# Substitutions in a minibinder against the toxin RelE

The target was the addiction module toxin RelE from Burkholderiales.

Target sequence: MAEPVYVVEGFRRWMRRQVLRDIDLCRAVAEMAGGLIDADLGSGLLKKRVARSGAGKSGGYRVLVANRRGGAWFFIDGFAKSSRANVSEKQLRLRRMAAMRLTAMTGGERQSALLEGELKEVDCDAKTEVRSN

Starting binder sequence: VNNDEDIQLLFLIAILRFLRILRDFFEFLEEREEEEEEEEEEEEEDEEEKRRKKEKRKRKRKEDKEYEEKLVDEFEKEHELLEELQKALKQ

In silico complex, binder last:
Amino acid sequence: MAEPVYVVEGFRRWMRRQVLRDIDLCRAVAEMAGGLIDADLGSGLLKKRVARSGAGKSGGYRVLVANRRGGAWFFIDGFAKSSRANVSEKQLRLRRMAAMRLTAMTGGERQSALLEGELKEVDCDAKTEVRSN
Amino acid sequence: VNNDEDIQLLFLIAILRFLRILRDFFEFLEEREEEEEEEEEEEEEDEEEKRRKKEKRKRKRKEDKEYEEKLVDEFEKEHELLEELQKALKQ
């Protein structure tokens, strides 16, 4: 059984402006579960590059994801390289705090967040049978 | 620990507020990115128009910084509340 995958609402909103699809998120999770992470930023916060079609390393998206070993995955933040604003240490600390809280939620708390619309679930299990790359 | 259910409800509410503030912060950053793209596409040759736009951009950036600080303060406040509630739940 694969661990659940979520996005926070802000990430989903950002994602609608991109050519990034749920299958790309599922692929990124599989890669990270296998150890392919661009940076471990602490507190369960991970940085991962997601390639754009035909782009090199610098042409892809960067995403911030929260996960603790054996737990659910939460996409928190995403940005294209050309849109990079300076991220202060304070802003990075905020993302770490978010990662700590998201990964500490119980299943019931996650379900409540889904009902309130603050989290959205990414269905990676239904894509297993058509999961050809 | 007399009202564990009440404390658990308060904790859930705080988590949801925490997530809402995160959403607002992300939305703010997205809007800021859009504004930066518009500024880069300008090709202005009028000297007075350039000065007026530069002053307007400076004021806007100051306002954006103040709003960002407000959101950061709200986020940290909810984090502290969550810390207090977590201690009450002994988790």

All structures, and every call on whether a substitution strengthened, weakened or preserved binding, came from computation rather than measurement.

## L22Y, E30H and E36F

In the binder's first helix, L22Y replaced a leucine resting on target Val8, E30H removed a salt bridge to target Arg17, and E36F changed a residue with no lasting contact. Against the starting design, the mutant's predicted hold on RelE was firmer, and it became the parent sequence.

Tyr22 lay against target Ile76, Arg95 and Ala98 and hydrogen-bonded to the Ile76 backbone. His30 met target Trp14 and hydrogen-bonded to Asp77, while Phe36 found no partner. The new hydrogen bonds and packing probably helped, though no substitution was isolated.

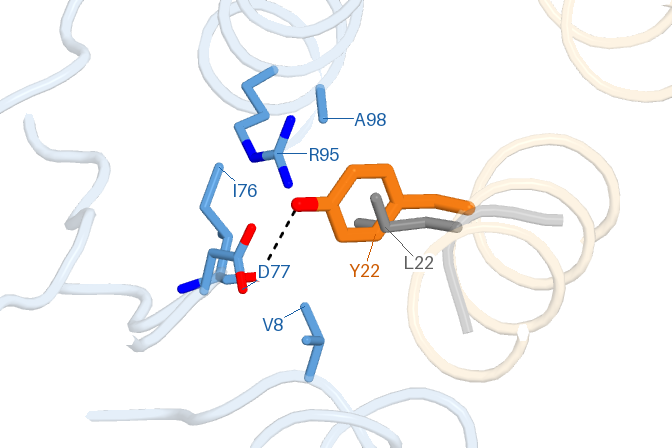
L22Y near target Val8, Ile76, Arg95 and Ala98, with the old side chain gray, the new one orange and target residues blue. The close-ups each come from a single predicted structure, whose polar contacts are dashed; some don't hold up in repeat predictions, and the text doesn't count them.

## L19Q and R23Y

L19Q and R23Y altered two first-helix residues: Leu19 had touched target Leu102 and Glu118, and Arg23 had lain against target Glu9 while pairing with Glu118. This binder was predicted to stick far worse than the parent sequence, which was retained.

It could not be placed reliably on RelE. Losing a hydrophobic contact and a salt bridge together is a plausible cause.

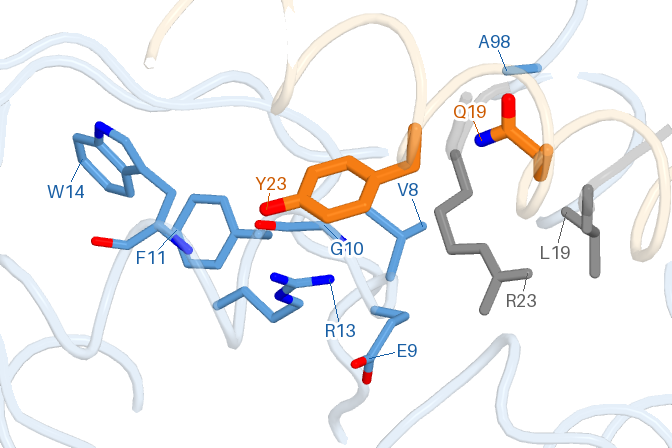
R23Y and L19Q, overlaid on the parent's pose, with target Val8, Glu9, Arg13 and Trp14.

## L16Y and V72D

L16Y enlarged a first-helix leucine lying on target Ala113 and Glu116, and V72D charged a second-helix position touching target Lys90 and Leu94. Predicted affinity declined sharply, and neither was kept.

Tyr16 retained only Glu116, and Asp72 exchanged its packing for a salt bridge to target Arg93. Binder Glu27 also came close to the like-charged target Glu9. The new ion pair apparently could not repay the lost nonpolar contacts.

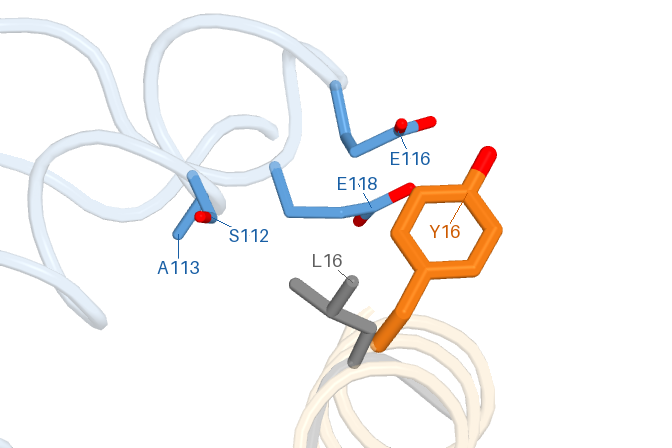
L16Y beside target Ser112, Ala113, Glu116 and Glu118.

## F26N and E27D

F26N removed a first-helix ring touching target Gly10, Phe11, Trp14, Ile76 and Asp77, and E27D shortened the acid paired with target Arg13. Introducing them gave essentially no shift in computed binding, so the parent sequence stood.

Asn26 hydrogen-bonded to the backbone of target Ile76, and Asp27 kept the salt bridge. For all its contacts, the ring seemed replaceable.

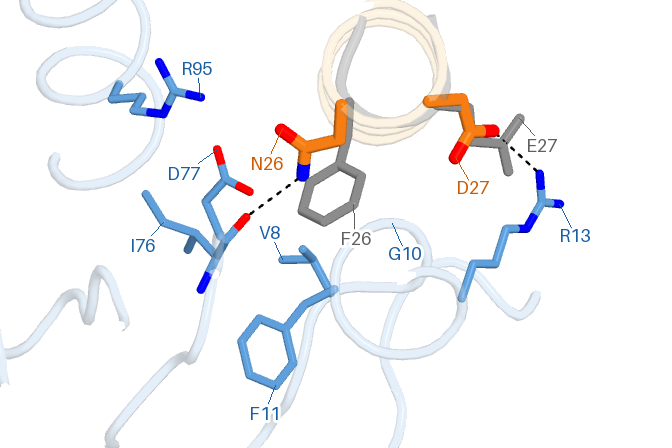
F26N and E27D with target Gly10, Phe11, Arg13, Ile76 and Asp77.

## F11Y and L12Q

Early in the first helix, F11Y and L12Q added polarity where both old residues touched target Glu109 and the leucine also reached Ser112. The modelled hold was neither firmer nor looser, and the pair was not adopted.

Tyr11 stayed on Glu109, and Gln12 hydrogen-bonded to Ser112. This polar patch apparently accepted either chemistry.

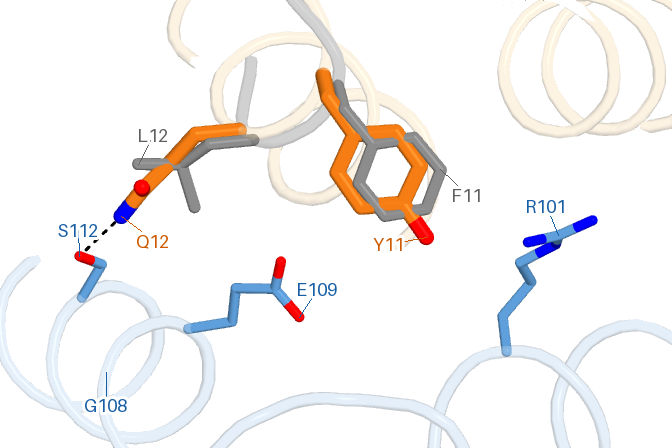
L12Q and F11Y near target Arg101, Glu109 and Ser112.

## L16E and F18D

L16E and F18D put acids where binder Leu16 had met target Ala113 and Glu116, and binder Phe18 had covered target Met97, Ala98 and Arg101. The mutant was expected to stick far worse than the parent sequence and was dropped.

No dependable bound structure emerged. Burying carboxylates is costly, and binder Glu16 may also have repelled target Glu116.

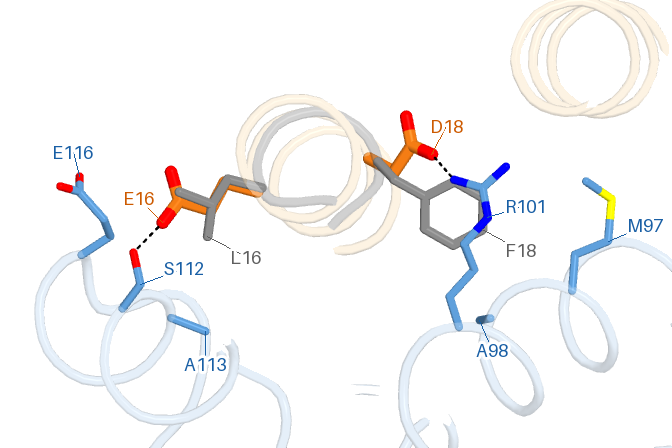
L16E and F18D with target Met97, Ala98, Arg101, Ala113 and Glu116.

## E27I, E34R and H79F

E27I and E34R removed first-helix salt bridges to target Arg13 and Arg17, respectively. In the second helix, H79F replaced a histidine that touched target Met97 and hydrogen-bonded to Arg101. Predicted affinity improved, and all three entered the parent sequence.

Ile27 leaned on target Arg13, and binder Phe79 on target Met97 and Arg101. Methionine and the aliphatic stem of arginine both offer nonpolar surface, which may explain the gain. Arg34 sat near target Arg17, a like-charge pairing that hardly accounts for it.

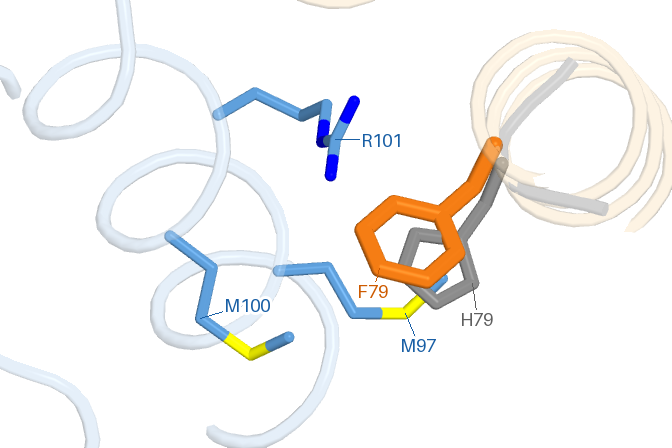
H79F beside target Met97, Met100 and Arg101.

## I15R, I27E and F79Y

I15R changed a first-helix residue lying on target Glu109, I27E restored the acid beside target Arg13, and F79Y added a hydroxyl to the ring on target Met97 and Arg101. Together they brought a large decline in predicted binding and were discarded.

Arg15 touched Glu109 without forming a salt bridge. Glu27 regained its bridge but approached target Glu9, and Tyr79 added target Met100. Binder Leu12 and Arg23 lost their respective contacts with target Ser112 and Glu9. The first helix may have been unsettled, but these contacts do not fully explain so large a loss.

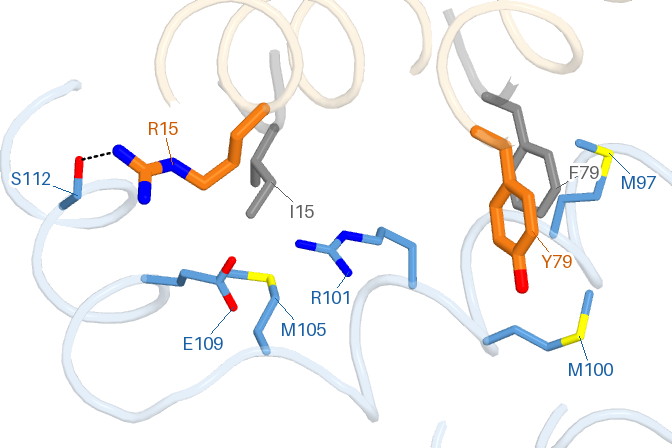
F79Y and I15R with target Met97, Met100, Arg101, Met105 and Glu109.

## L19N and L82E

L19N replaced the leucine on target Leu102 and Glu118, and L82E a second-helix leucine on target Arg101. Judged against the parent sequence, the predicted hold was much looser, and neither was carried forward.

The binding geometry was too uncertain to read. Both mutants with an amide at binder position 19 had now fared badly, suggesting that Leu102 needs a hydrophobic partner, although each carried another substitution.

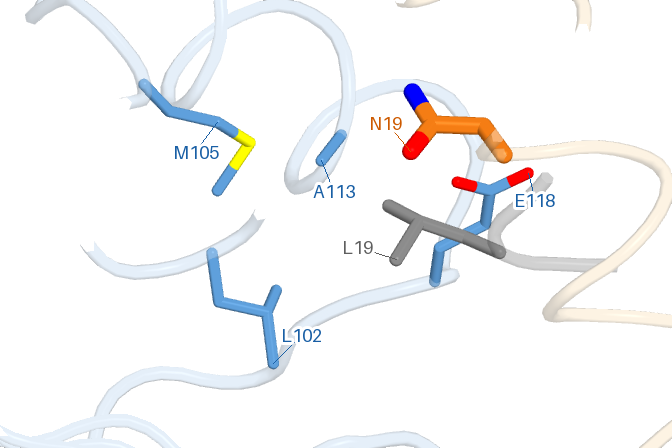
L19N near target Leu102, Met105, Ala113 and Glu118.

## Y22F, R32V and F75G

Y22F deleted the hydroxyl of the tyrosine bonded to target Ile76, and R32V changed a first-helix residue grazing target Gln91. F75G stripped a second-helix ring from target Leu94, Met97 and Ala98. This binder was predicted to stick about as well as the parent sequence, which remained unchanged.

Phe22 packed against target Ile76, Leu94, Arg95 and Ala98, Val32 made no lasting contact, and Gly75 scarcely reached Leu94. Binder Phe18 picked up Leu94 and Met97, perhaps compensating for the missing ring.

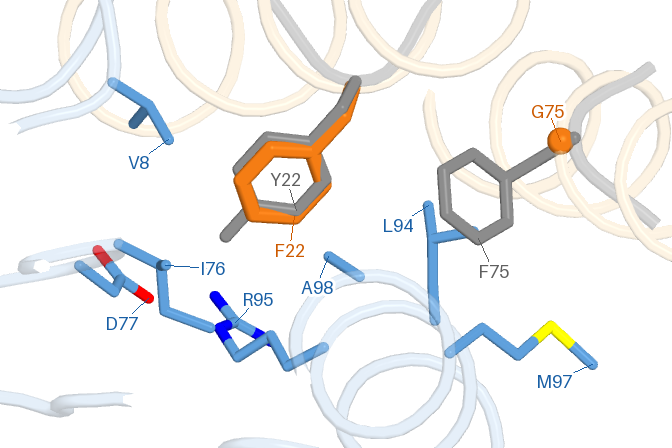
Y22F and F75G with target Ile76, Leu94, Arg95, Met97 and Ala98.

## F26V and V72I

F26V shrank the residue spanning target Gly10, Phe11, Trp14, Ile76 and Asp77, while V72I enlarged the one on target Lys90 and Leu94. Computed affinity improved, making this the parent sequence.

Val26 touched only Gly10 and Asp77, and Ile72 kept the valine's partners. The contacts alone do not explain the gain; less crowding at one site or snugger packing at the other might.

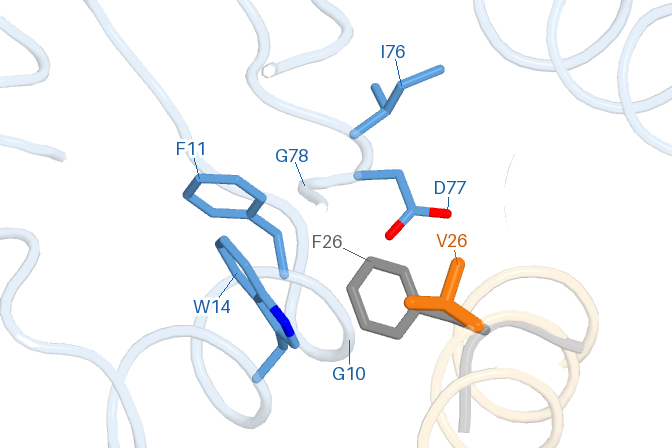
F26V among target Gly10, Phe11, Trp14, Ile76 and Asp77.

## F18V, V26L and I27L

F18V removed the ring on target Ala98 and Arg101. V26L exchanged the aliphatic residue on target Gly10 and Asp77, and I27L the one on target Arg13. Introducing them produced no real shift in predicted binding, and none was kept.

Both leucines preserved those contacts. Val18 lost steady touch with RelE, while binder Ile15 reached target Arg101. A ring at position 18 therefore seemed dispensable, at least with binder Phe75 present.

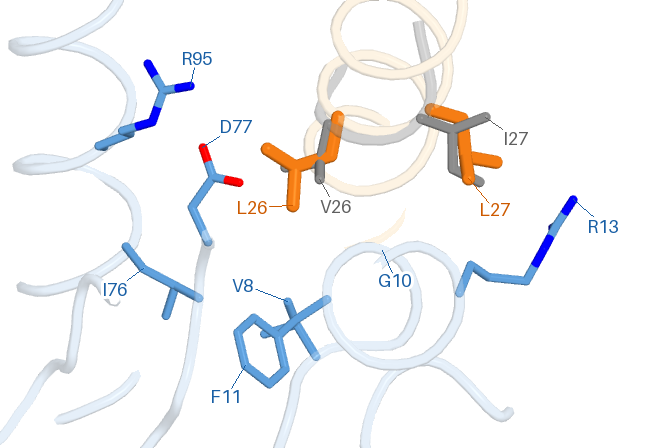
V26L and I27L near target Gly10, Arg13 and Asp77.

## Y22H and L29K

Y22H replaced the tyrosine nestled among target Val8, Ile76, Leu94, Arg95 and Ala98, and L29K a first-helix leucine on target Gln91. The mutant's modelled hold was looser, so the parent sequence stayed.

His22 touched only Ile76, without the backbone hydrogen bond, and Lys29 merely brushed Gln91. Since phenylalanine had been tolerated at position 22, lost packing seemed a likelier cause than the lost bond.

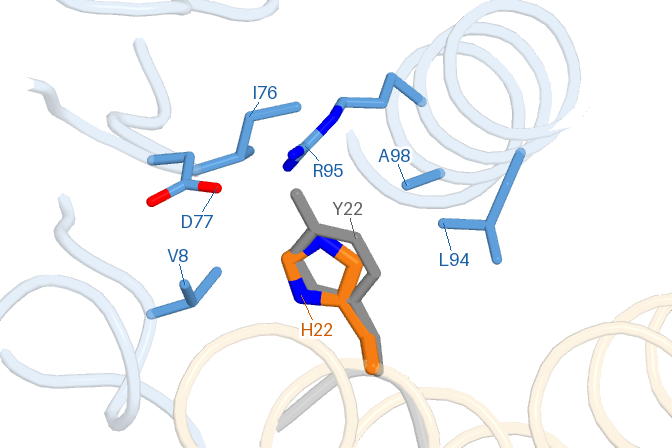
Y22H with target Val8, Ile76, Leu94, Arg95 and Ala98.

## F75G and Q86E

F75G again took the ring off target Leu94, Met97 and Ala98, this time with Q86E at a second-helix glutamine that only skimmed target Arg101. The resulting binder was predicted to stick better than the parent sequence and replaced it.

Glu86 formed a salt bridge with Arg101. Gly75 hardly met Leu94, but binder Phe18 again spread onto Leu94 and Met97. The salt bridge is an attractive explanation, because F75G had earlier appeared in a neutral mutant, but different companions and backgrounds prevent a clean comparison.

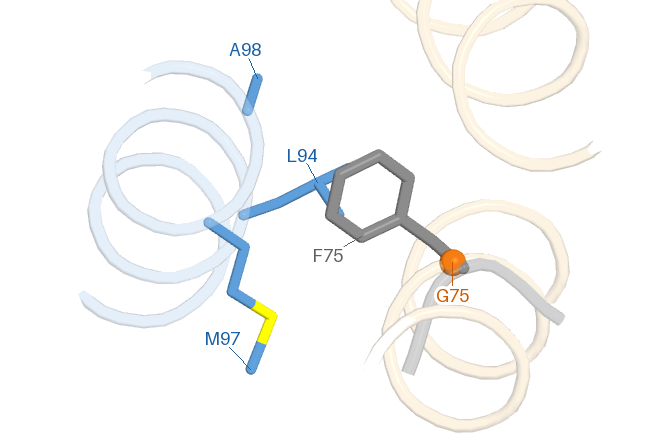
F75G beside target Leu94, Met97 and Ala98.

## N2P, I15L and L29M

N2P changed a residue in the binder's N-terminal loop that had no stable contact. I15L altered the isoleucine on target Met105 and Glu109, and L29M a leucine grazing target Gln91 and Arg95. Predicted affinity held steady, and the mutant was set aside.

Pro2 remained free, Leu15 kept both partners and Met29 brushed Gln91, as might be expected of conservative or peripheral changes.

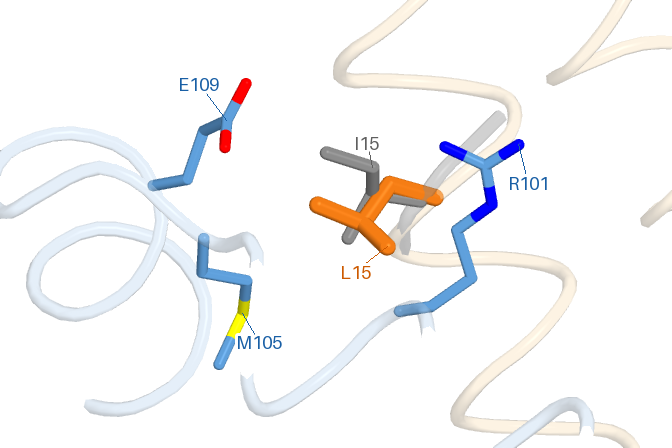
I15L near target Arg101, Met105 and Glu109.

## N2P and L29M

N2P and L29M were then made with binder Ile15 intact, replacing the free loop asparagine and the leucine skimming target Gln91 and Arg95. They gave no appreciable shift in computed binding and were not retained.

Pro2 again found no partner, and Met29 only just reached Gln91. Comparison with the preceding mutant suggested that I15L itself was roughly neutral.

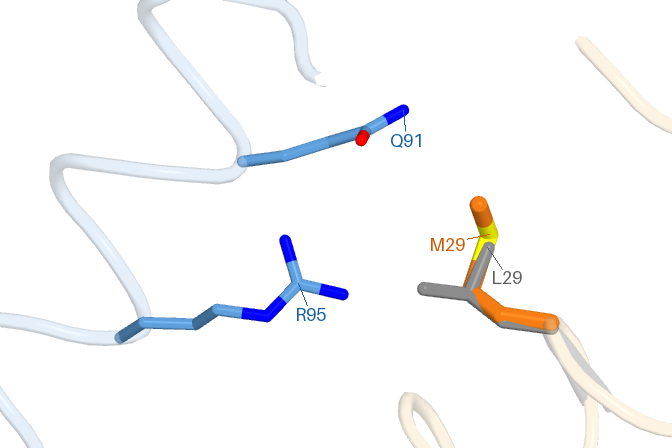
L29M beside target Gln91 and Arg95.

## The resulting design and what RelE asks of a binder

The best design was the mutant that added F75G and Q86E to the inherited L22Y, F26V, E27I, E30H, E34R, E36F, V72I and H79F. It was predicted to bind far better than the starting design, with a confidently modelled interface.

Final binder sequence: VNNDEDIQLLFLIAILRFLRIYRDFVIFLHEREREFEEEEEEEEEDEEEKRRKKEKRKRKRKEDKEYEEKLIDEGEKEFELLEELEKALKQ

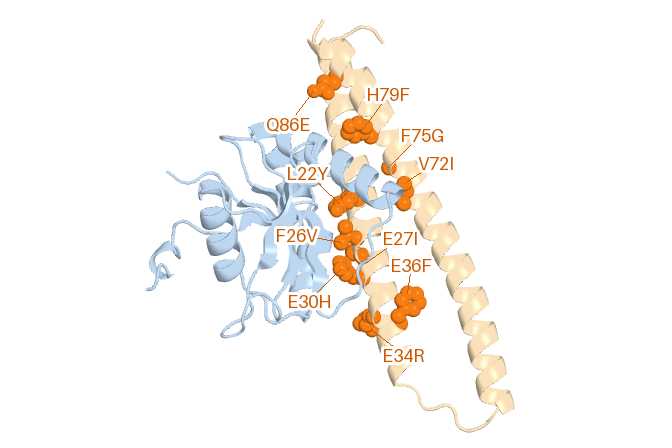
The whole final complex, with the target pale blue, the binder pale orange and side chains that differ from the start as orange spheres.

Most substitutions came in groups, so preferences at single positions are inferences. Along the first helix, the predictions favored aliphatic residues at 15, 16 and 19, facing target Met105, Ala113 and Leu102, and retained Arg23 opposite target Glu118. They favored a large aromatic at 22 against target Ile76 and Ala98, modest aliphatics at 26 and 27, and a histidine at 30 that could pack against target Trp14 and hydrogen-bond to Asp77.

On the second helix, they favored nonpolar residues at 72, 79 and 82, along target Lys90, Met97 and Arg101, and an acid at 86 to pair with Arg101. Binder Glu76 paired with target Arg93 but was never varied. The binder could spare the ring at either 18 or 75, though losing both was not tested, and positions 11 and 12 accepted neutral polar residues.

The predictions argued mainly against charged or polar replacements at binder positions 15, 16, 18, 19, 72 and 82. Every large predicted loss included at least one, even where a new salt bridge formed.